# Sequence changes in a minibinder against a GCN5-related N-acetyltransferase

Target, a GCN5-related N-acetyltransferase from the Terrabacteria group: MASNAVSIAEAHFNPEVAWFRAIYAGDVPVGFLMLEDNVARQEYFLWRFMISEQYQGRGYGRKALELFFAHVKTRPGADAVETSCVPAKGGPGPFYEKMGFVYTGKEEDGELVMRREL

Starting minibinder, 92 residues: SNKNYSYLPEEEEQKFMSLTYKGEFDAAIELIRDLFKGLEKKDLEEFVERLEKSMAQMMGLDLEDAEEEQRFANYMVELLAIVHEMKKKLAQ

Modelled complex:
């Protein structure tokens, strides 16, 4: 039961523009995310967000993104966060839309850019 | 000023990164576990720091299909579990 609590552990990595966090269910790591944390430009981009296959389908992704949004809201000038995805069947686009991301109409490196207001 | 030690020696770090970039994830895990087995507690903090830096660097890996992305995610979670174990030993 305690292993179902979701948290984000900081402290794995702290370069100037990258922010990496493990996603935990209780005491068990189940995924990770990476934020491009560009304070100088006040631009925030969810660069990677992945849940290990054996832990998918349990709500961990939703809970982790909720914590992630709360964190980004603490950053200088953070009014929104962006991400991107390939709009392929089985890809993360529908999940991101459910979490409040909206396609912007822009494309970068073959991926469609999405934006979520904070 | 010359006290920048690393227990993840340059040769082993290069091998770990090479195995990762080749997609040989099981071998990379075995290498890390073997190094951890021989590691004294006094060197563990620096080893964890170096490993975490290497893992963050791996996040730039450009994977071309969803199957490889999922294999990479599974691998990273296993490395995170090993790091978690190491941090528990540091806290003892």
């Amino acid at each position: 039961m305690a292993s179902n609590a979701v948290s984000i552990a900081e402290a794995h990595f702290n370069p100037e523009v990258a922010w990496f966090r493990a996603i935990y269910a209780g005491d068990v790591p189940v995924g990770f995310l990476m934020l491009e944390d560009n304070v100088a430009r006040q631009e925030y981009f969810l660069w990677r967000f992945m849940i290990s296959e054996q832990y998918q389908g349990r709500g961990y992704g939703r809970k982790a993104l909720e914590l992630f949004f709360a964190h980004v809201k603490t950053r200088p000038g953070a009014d929104a966060v962006e991400t991107s995805c390939v709009p392929a069947k089985g890809g993360p686009g529908p999940f991101y839309e459910k979490m409040g991301f909206v396609y912007t109409g822009k494309e970068e490196d073959g991926e469609l850019v999405m934006r979520r207001e904070l | 000023s010359n006290k920048n030690y690393s227990y993840l020696p340059e040769e082993e770090e290069q091998k770990f990164m090479s195995l990762t970039y080749k997609g040989e994830f099981d071998a990379a895990i075995e290498l890390i576990r073997d190094l951890f087995k021989g590691l004294e507690k006094k060197d563990l903090e620096e080893f964890v720091e170096r490993l975490e830096k290497s893992m963050a660097q791996m996040m730039g890996l450009d994977l071309e299909d969803a199957e490889e992305e999922q294999r990479f995610a599974n691998y990273m979670v296993e490395l995170l579990a090993i790091v978690h174990e190491m941090k528990k030993k540091l806290a003892q």

The site lay mostly on target strands, where a hydrophobic patch (F20, A22, P29, V30, F32, M34, M50) was bordered by Y24, D27, R48, S52, E53 and Q56. The binder met it with helices 3 and 4 and their connecting loop. All structures and binding outcomes described here were predicted by computer, not measured.

Each round altered the parent sequence, meaning the best design so far, and changes were carried forward only where stated. Below, residues belong to the binder unless assigned to the target.

1. G60->E/A81->T changed a helix 3 glycine with no steady contact and a helix 4 alanine resting on target P29. The modelled interaction got stronger, and both changes were kept. E60 found no steady partner and T81 only grazed target P29, but E52 now met target A11 and M55 met target F20. Helix 3 may have settled differently, though neither change can be credited alone.

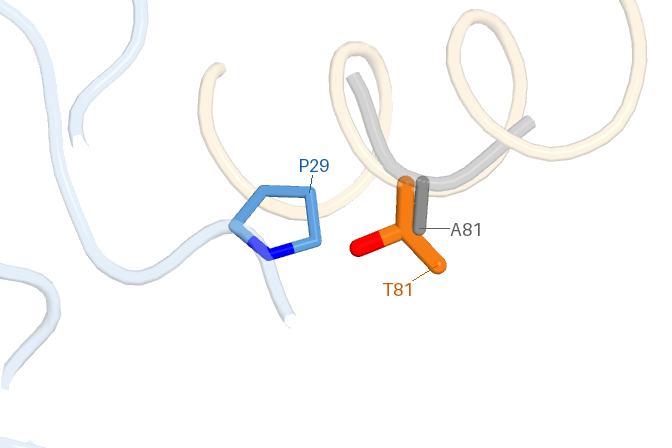
A81->T beside target P29, with the old side chain gray, the new one orange and target residues blue. Each close-up shows one of several predicted models, with close polar atoms joined by dashes; the description keeps to bonds found in a majority of the models.

2. In E52->N/L61->D/M76->I, the old E52 had touched target A11 and H12, L61 had made a backbone hydrogen bond to target R48, and M76 had lain against target F20 and F32. The modelled interaction was about the same, so the parent sequence stood. N52 merely brushed target F20, D61 kept the backbone bond, and I76 retained target F32. The lost contacts were perhaps dispensable.

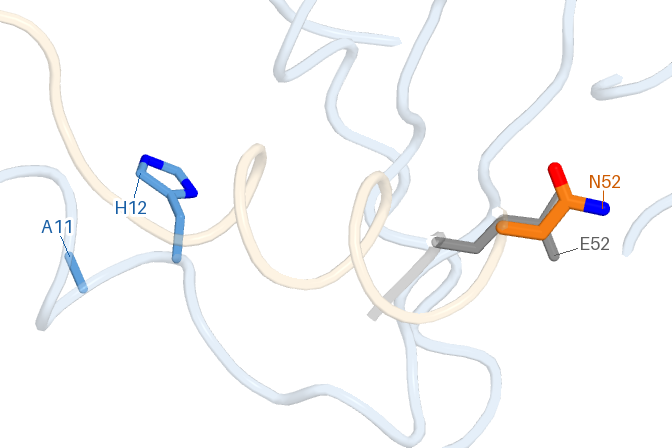
E52->N with target A11 and H12.

3. L61->R/Q70->R introduced two arginines. L61 had bonded through its backbone to target R48, while Q70 had rested on target E53 and hydrogen-bonded to target Q56 and the target I51 backbone. The modelled interaction became much weaker. R61 kept its bond and R70 formed a salt bridge with target E53, but the glutamine's bonds vanished and A73 left target F32. The charge pair apparently could not replace them.

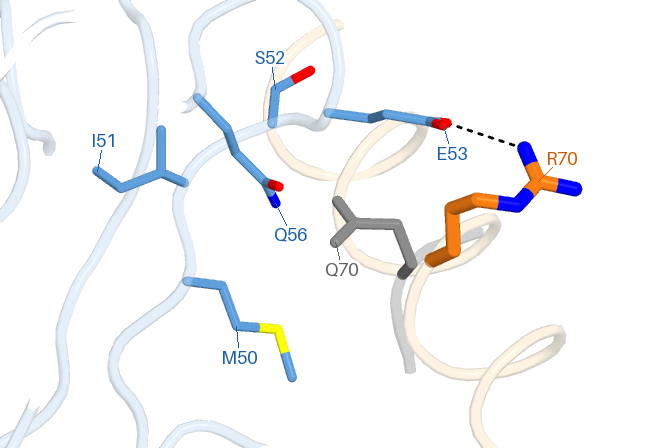
Q70->R with target M50, I51, S52, E53 and Q56.

4. This round combined E12->D/V77->L/H84->K. E12 had no steady contact, V77 sat against target V30, G31 and S52, and H84 hydrogen-bonded to target Y24 and the target D27 backbone. A much weaker modelled interaction followed. The binder could not be placed reliably, so new contacts were unknown. Leucine may have crowded the strand at target G31, or lysine may have failed to reproduce the histidine's bonds.

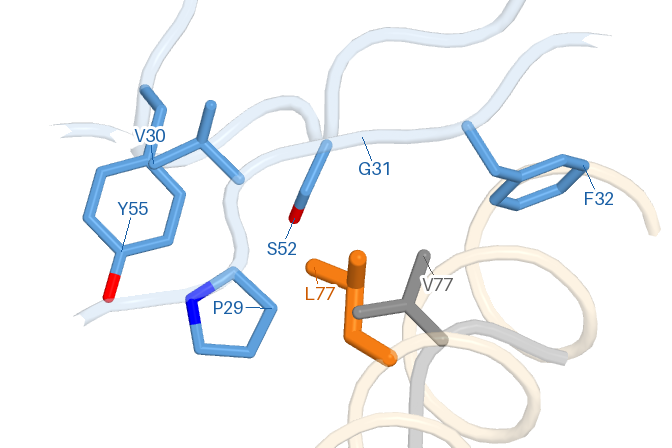
V77->L with target P29, V30, G31, F32, S52 and Y55.

5. E69->L/F72->L replaced a glutamate salt-bridged to target R48 and a phenylalanine that grazed the same arginine. The modelled interaction weakened sharply. L69 only skimmed target R48 and M50, L72 had no steady contact, and M55 left target F20. Loss of the charge pair, the aromatic ring or both could have been responsible.

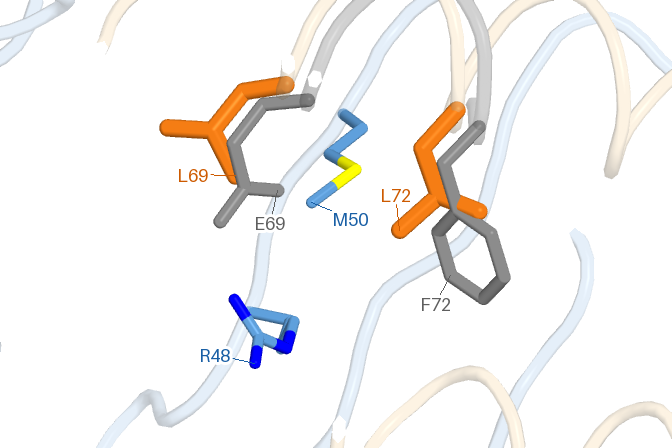
E69->L/F72->L with target R48 and M50.

6. Before K53->R/E60->K/V77->Q, K53 had touched target H12 and F13, E60 had lacked a steady partner, and V77 had met target V30, G31 and S52. The variant's modelled interaction was far weaker, and no dependable binding geometry emerged. A longer, polar glutamine plausibly suited the close fit at position 77 poorly, although the other changes may have contributed.

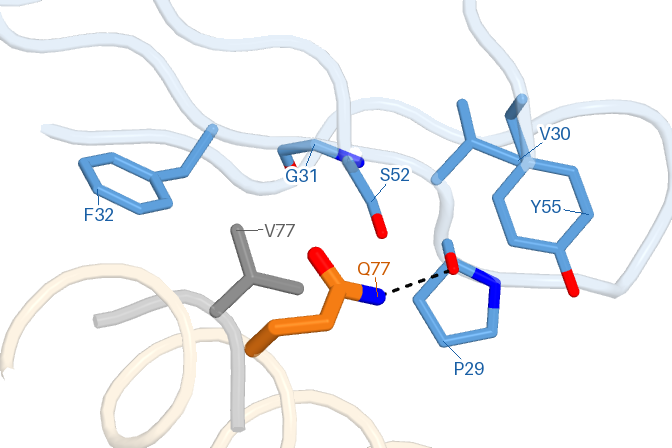
V77->Q with target P29, V30, G31, F32, S52 and Y55.

7. M76->V/L80->F altered neighbouring turns of helix 4, where M76 had covered target F20 and F32, and L80 target F20, A22 and P29. The modelled interaction strengthened, and this became the parent sequence. F80 kept the leucine's partners and added target F32, which V76 also touched. A56 took over from M55 against target F20, and V77 reached target P29. The smaller valine may have made room for a ring well suited to this aromatic patch.

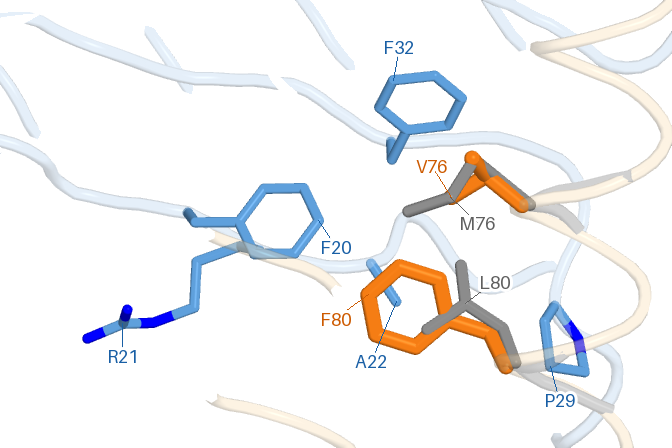
M76->V/L80->F with target F20, R21, A22, P29 and F32, the old binder laid onto the new pose.

8. E60->D/F72->L/V77->A shortened three side chains. E60 had no steady contact, F72 lightly touched target R48, and V77 nestled against target P29, V30, G31 and S52. The modelled interaction got much weaker, leaving the binder's placement uncertain. Alanine may have underfilled the space at position 77, which together with rounds 4 and 6 suggested a preference for valine's size and shape.

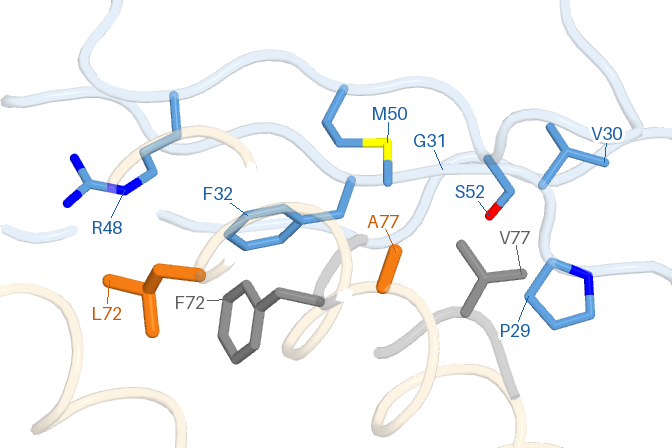
F72->L/V77->A with target P29, V30, G31, F32, R48, M50 and S52.

9. D62->E/F72->W enlarged a loop aspartate with no steady partner and the phenylalanine bordering target R48. The result was a far weaker modelled interaction. E62 brushed target R48 and W72 lay against target F32, contacts that did not explain the decline.

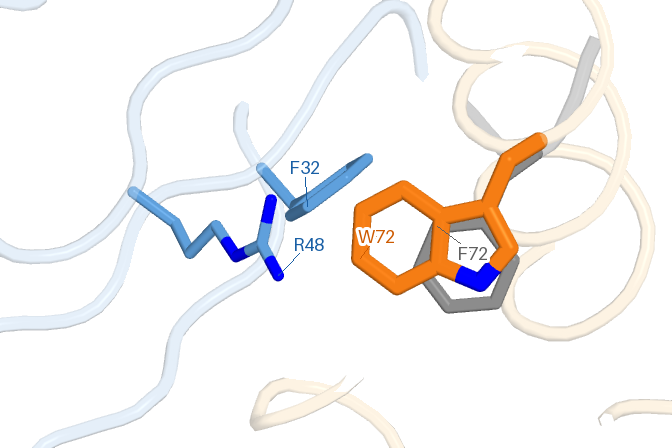
F72->W with target F32 and R48.

10. A56->L/Q70->R replaced an alanine touching target F20 and the glutamine bonded to target I51 and Q56. The modelled interaction got weaker. L56 reached target P15, F20 and M34, while R70 again traded the glutamine's bonds for a salt bridge to target E53, and A73 again lost target F32. The resemblance to round 3 pointed to R70, leaving the leucine's own effect unresolved.

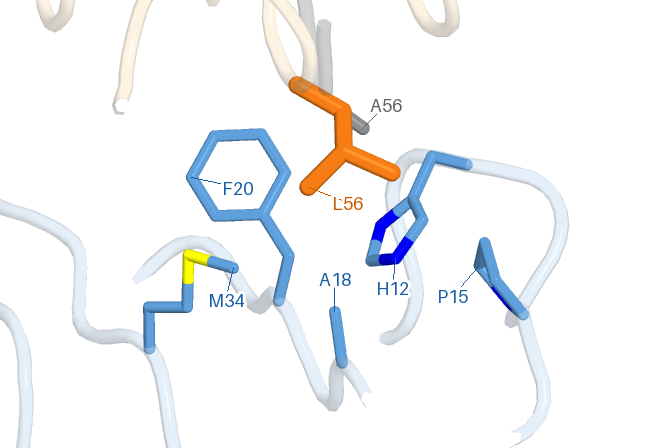
A56->L with target H12, P15, A18, F20 and M34.

11. In M55->T/N74->Q, the methionine had only grazed target F20, whereas the asparagine had hydrogen-bonded to target S52 and the target E53 backbone. The modelled interaction weakened greatly, with no reliable pose to inspect. Glutamine's extra methylene may have carried the amide out of position, though threonine, a poor helix former, could also have mattered.

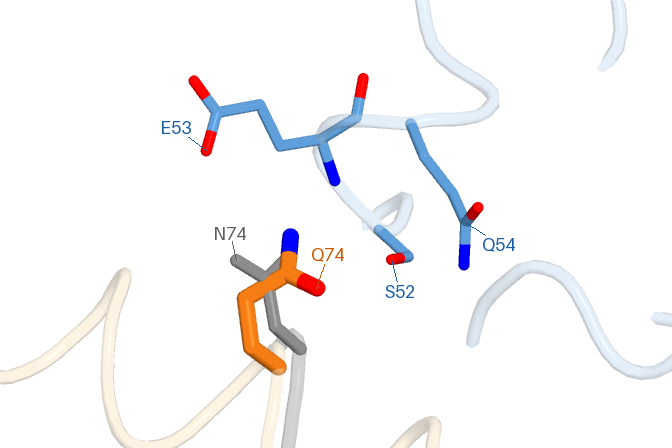
N74->Q with target S52, E53 and Q54, the variant laid onto the earlier design's pose.

12. M59->W/D62->Y placed aromatics at a methionine lying against target F20, F32 and M34 and at an aspartate without steady contacts. The modelled interaction was much weaker. W59 kept target M34 and the backbone bond to target R48, but left target F20 and F32 for target W47; Y62 skimmed target R48. Despite added packing by E69 and F72, the bonds from Q70 and H84 to the target backbone were lost. Tryptophan's bulk may have disturbed the wider fit.

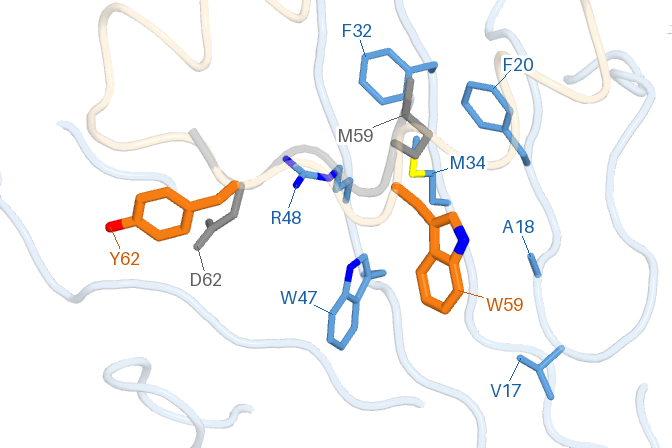
M59->W/D62->Y with target V17, A18, F20, F32, M34, W47 and R48.

13. Q70->S/F72->A trimmed the glutamine that engaged target I51, E53 and Q56 and the ring next to target R48. A large weakening of the modelled interaction followed, and the binder had no trustworthy placement. Serine was probably too short to span the glutamine's partners, and F72 may have had a structural role that its slight contact concealed.

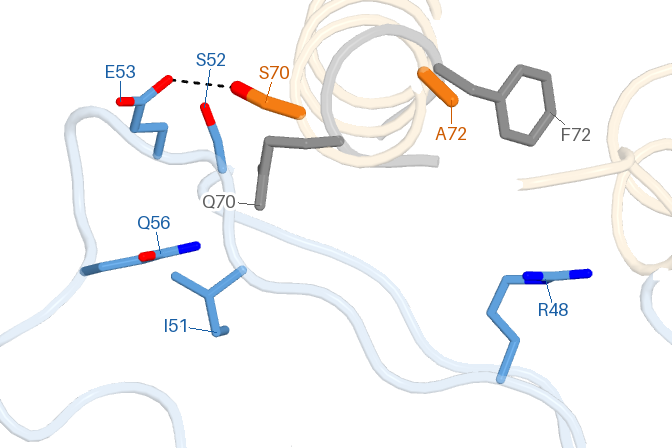
Q70->S/F72->A with target R48, I51, S52, E53 and Q56.

14. E60->L/Q70->S/N74->Q changed a glutamate with no steady partner and both amides that bonded to target I51, S52, E53 and Q56. The modelled interaction became far weaker. In a shifted pose, L60 met target F13 and W47, S70 bonded to target E53, and Q74 scarcely reached target S52. New packing, including some by M55, M59 and E69, apparently did not compensate for the disrupted hydrogen bonds.

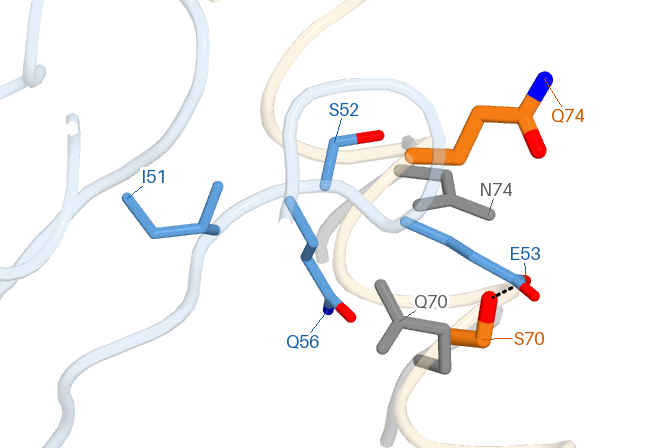
Q70->S/N74->Q with target I51, S52, E53 and Q56.

15. E46->G/E52->L/L63->F changed two helix 3 residues and a loop residue, none in steady contact with the target at this stage. The modelled interaction got stronger, and all three entered the parent sequence. Of these, only L52 touched the target, lightly at F20, but M55, M59 and E69 gained packing against target F20, R48 and M50, respectively. The benefit was probably indirect and could not be assigned to one change.

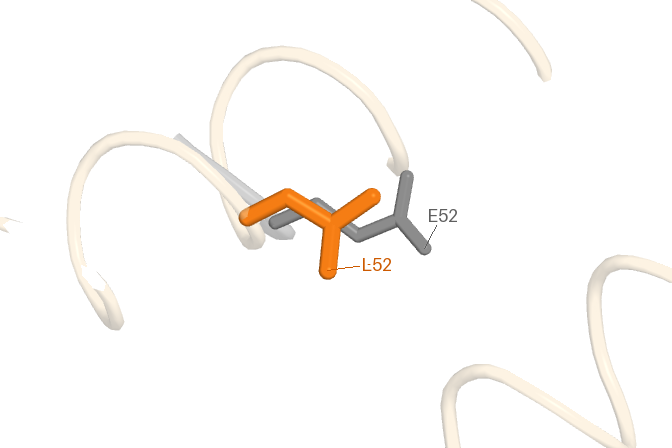
E52->L, with no target residue close enough to be drawn.

16. Before E60->R/D62->R/F80->Y, E60 had grazed target R48, D62 had sat near the like-charged target E111, and F80 had covered target F20, A22, P29 and F32. The modelled interaction weakened sharply. Y80 kept those partners and R60 met target W47. R62 bonded to the target W47 backbone and paired with target E111, but also approached target R48, against which M59 no longer packed. Charge repulsion or burial of the tyrosine hydroxyl may have outweighed the gains.

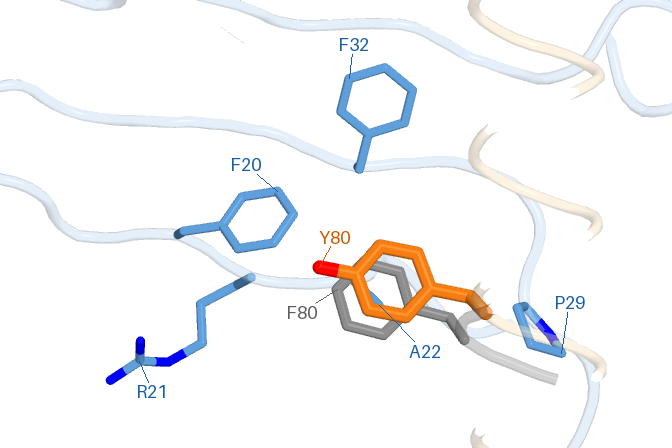
F80->Y with target F20, R21, A22, P29 and F32.

17. M59->E/F80->M/T81->S altered two residues that shared target F20 and F32, among other partners, and a threonine brushing target P29. The modelled interaction got much weaker, and no reliable complex was obtained. Placing a charge on the hydrophobic patch was a likely cause, possibly compounded by removal of the F80 ring.

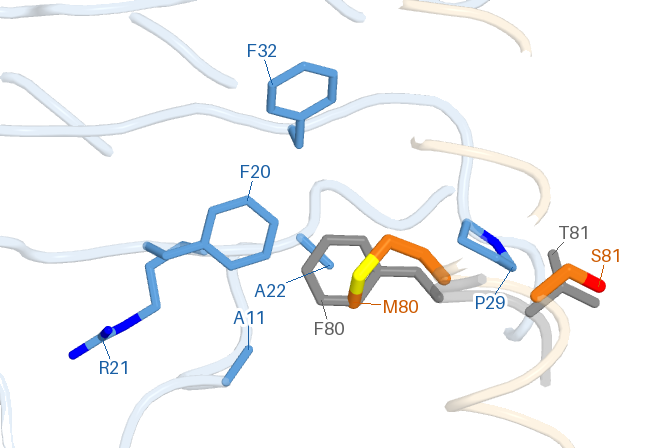
F80->M/T81->S with target A11, F20, R21, A22, P29 and F32.

The best design came from round 15 and carried E46->G/E52->L/G60->E/L63->F/M76->V/L80->F/A81->T. Its modelled interaction was much stronger than that of the starting design, and its interface was predicted with confidence.

Final sequence: SNKNYSYLPEEEEQKFMSLTYKGEFDAAIELIRDLFKGLEKKDLEGFVERLLKSMAQMMELDFEDAEEEQRFANYVVELFTIVHEMKKKLAQ

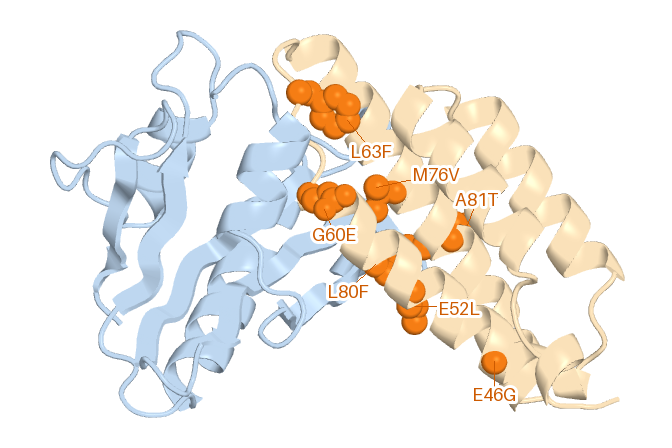
The whole final complex, with the target pale blue, the binder pale orange and side chains that differ from the start as orange spheres.

Overall, the predictions favored a closely fitted hydrophobic center flanked by hydrogen bonds, although every round combined changes and individual preferences remain inferences. At the center they favored a flexible methionine at 59 and a phenylalanine at 80 over target F20 and F32, supported by M55, A56, A73 and a compact V76, with valine at 77 against target P29 to F32. At the edges they favored amides of particular lengths, Q70 for target I51 and Q56 and N74 for target S52 and E53. H84 bonded to target Y24 and D27, and the backbone at 59 and 61 held target R48.

The predictions disfavored variants that resized V77, replaced Q70 or N74, put a charge or tryptophan at 59, or added arginines near target R48. Every variant lacking F72 also fared poorly, despite that residue's marginal contact. New salt bridges or extra packing gave no predicted advantage when they came at the expense of the hydrogen bonds from Q70 and N74.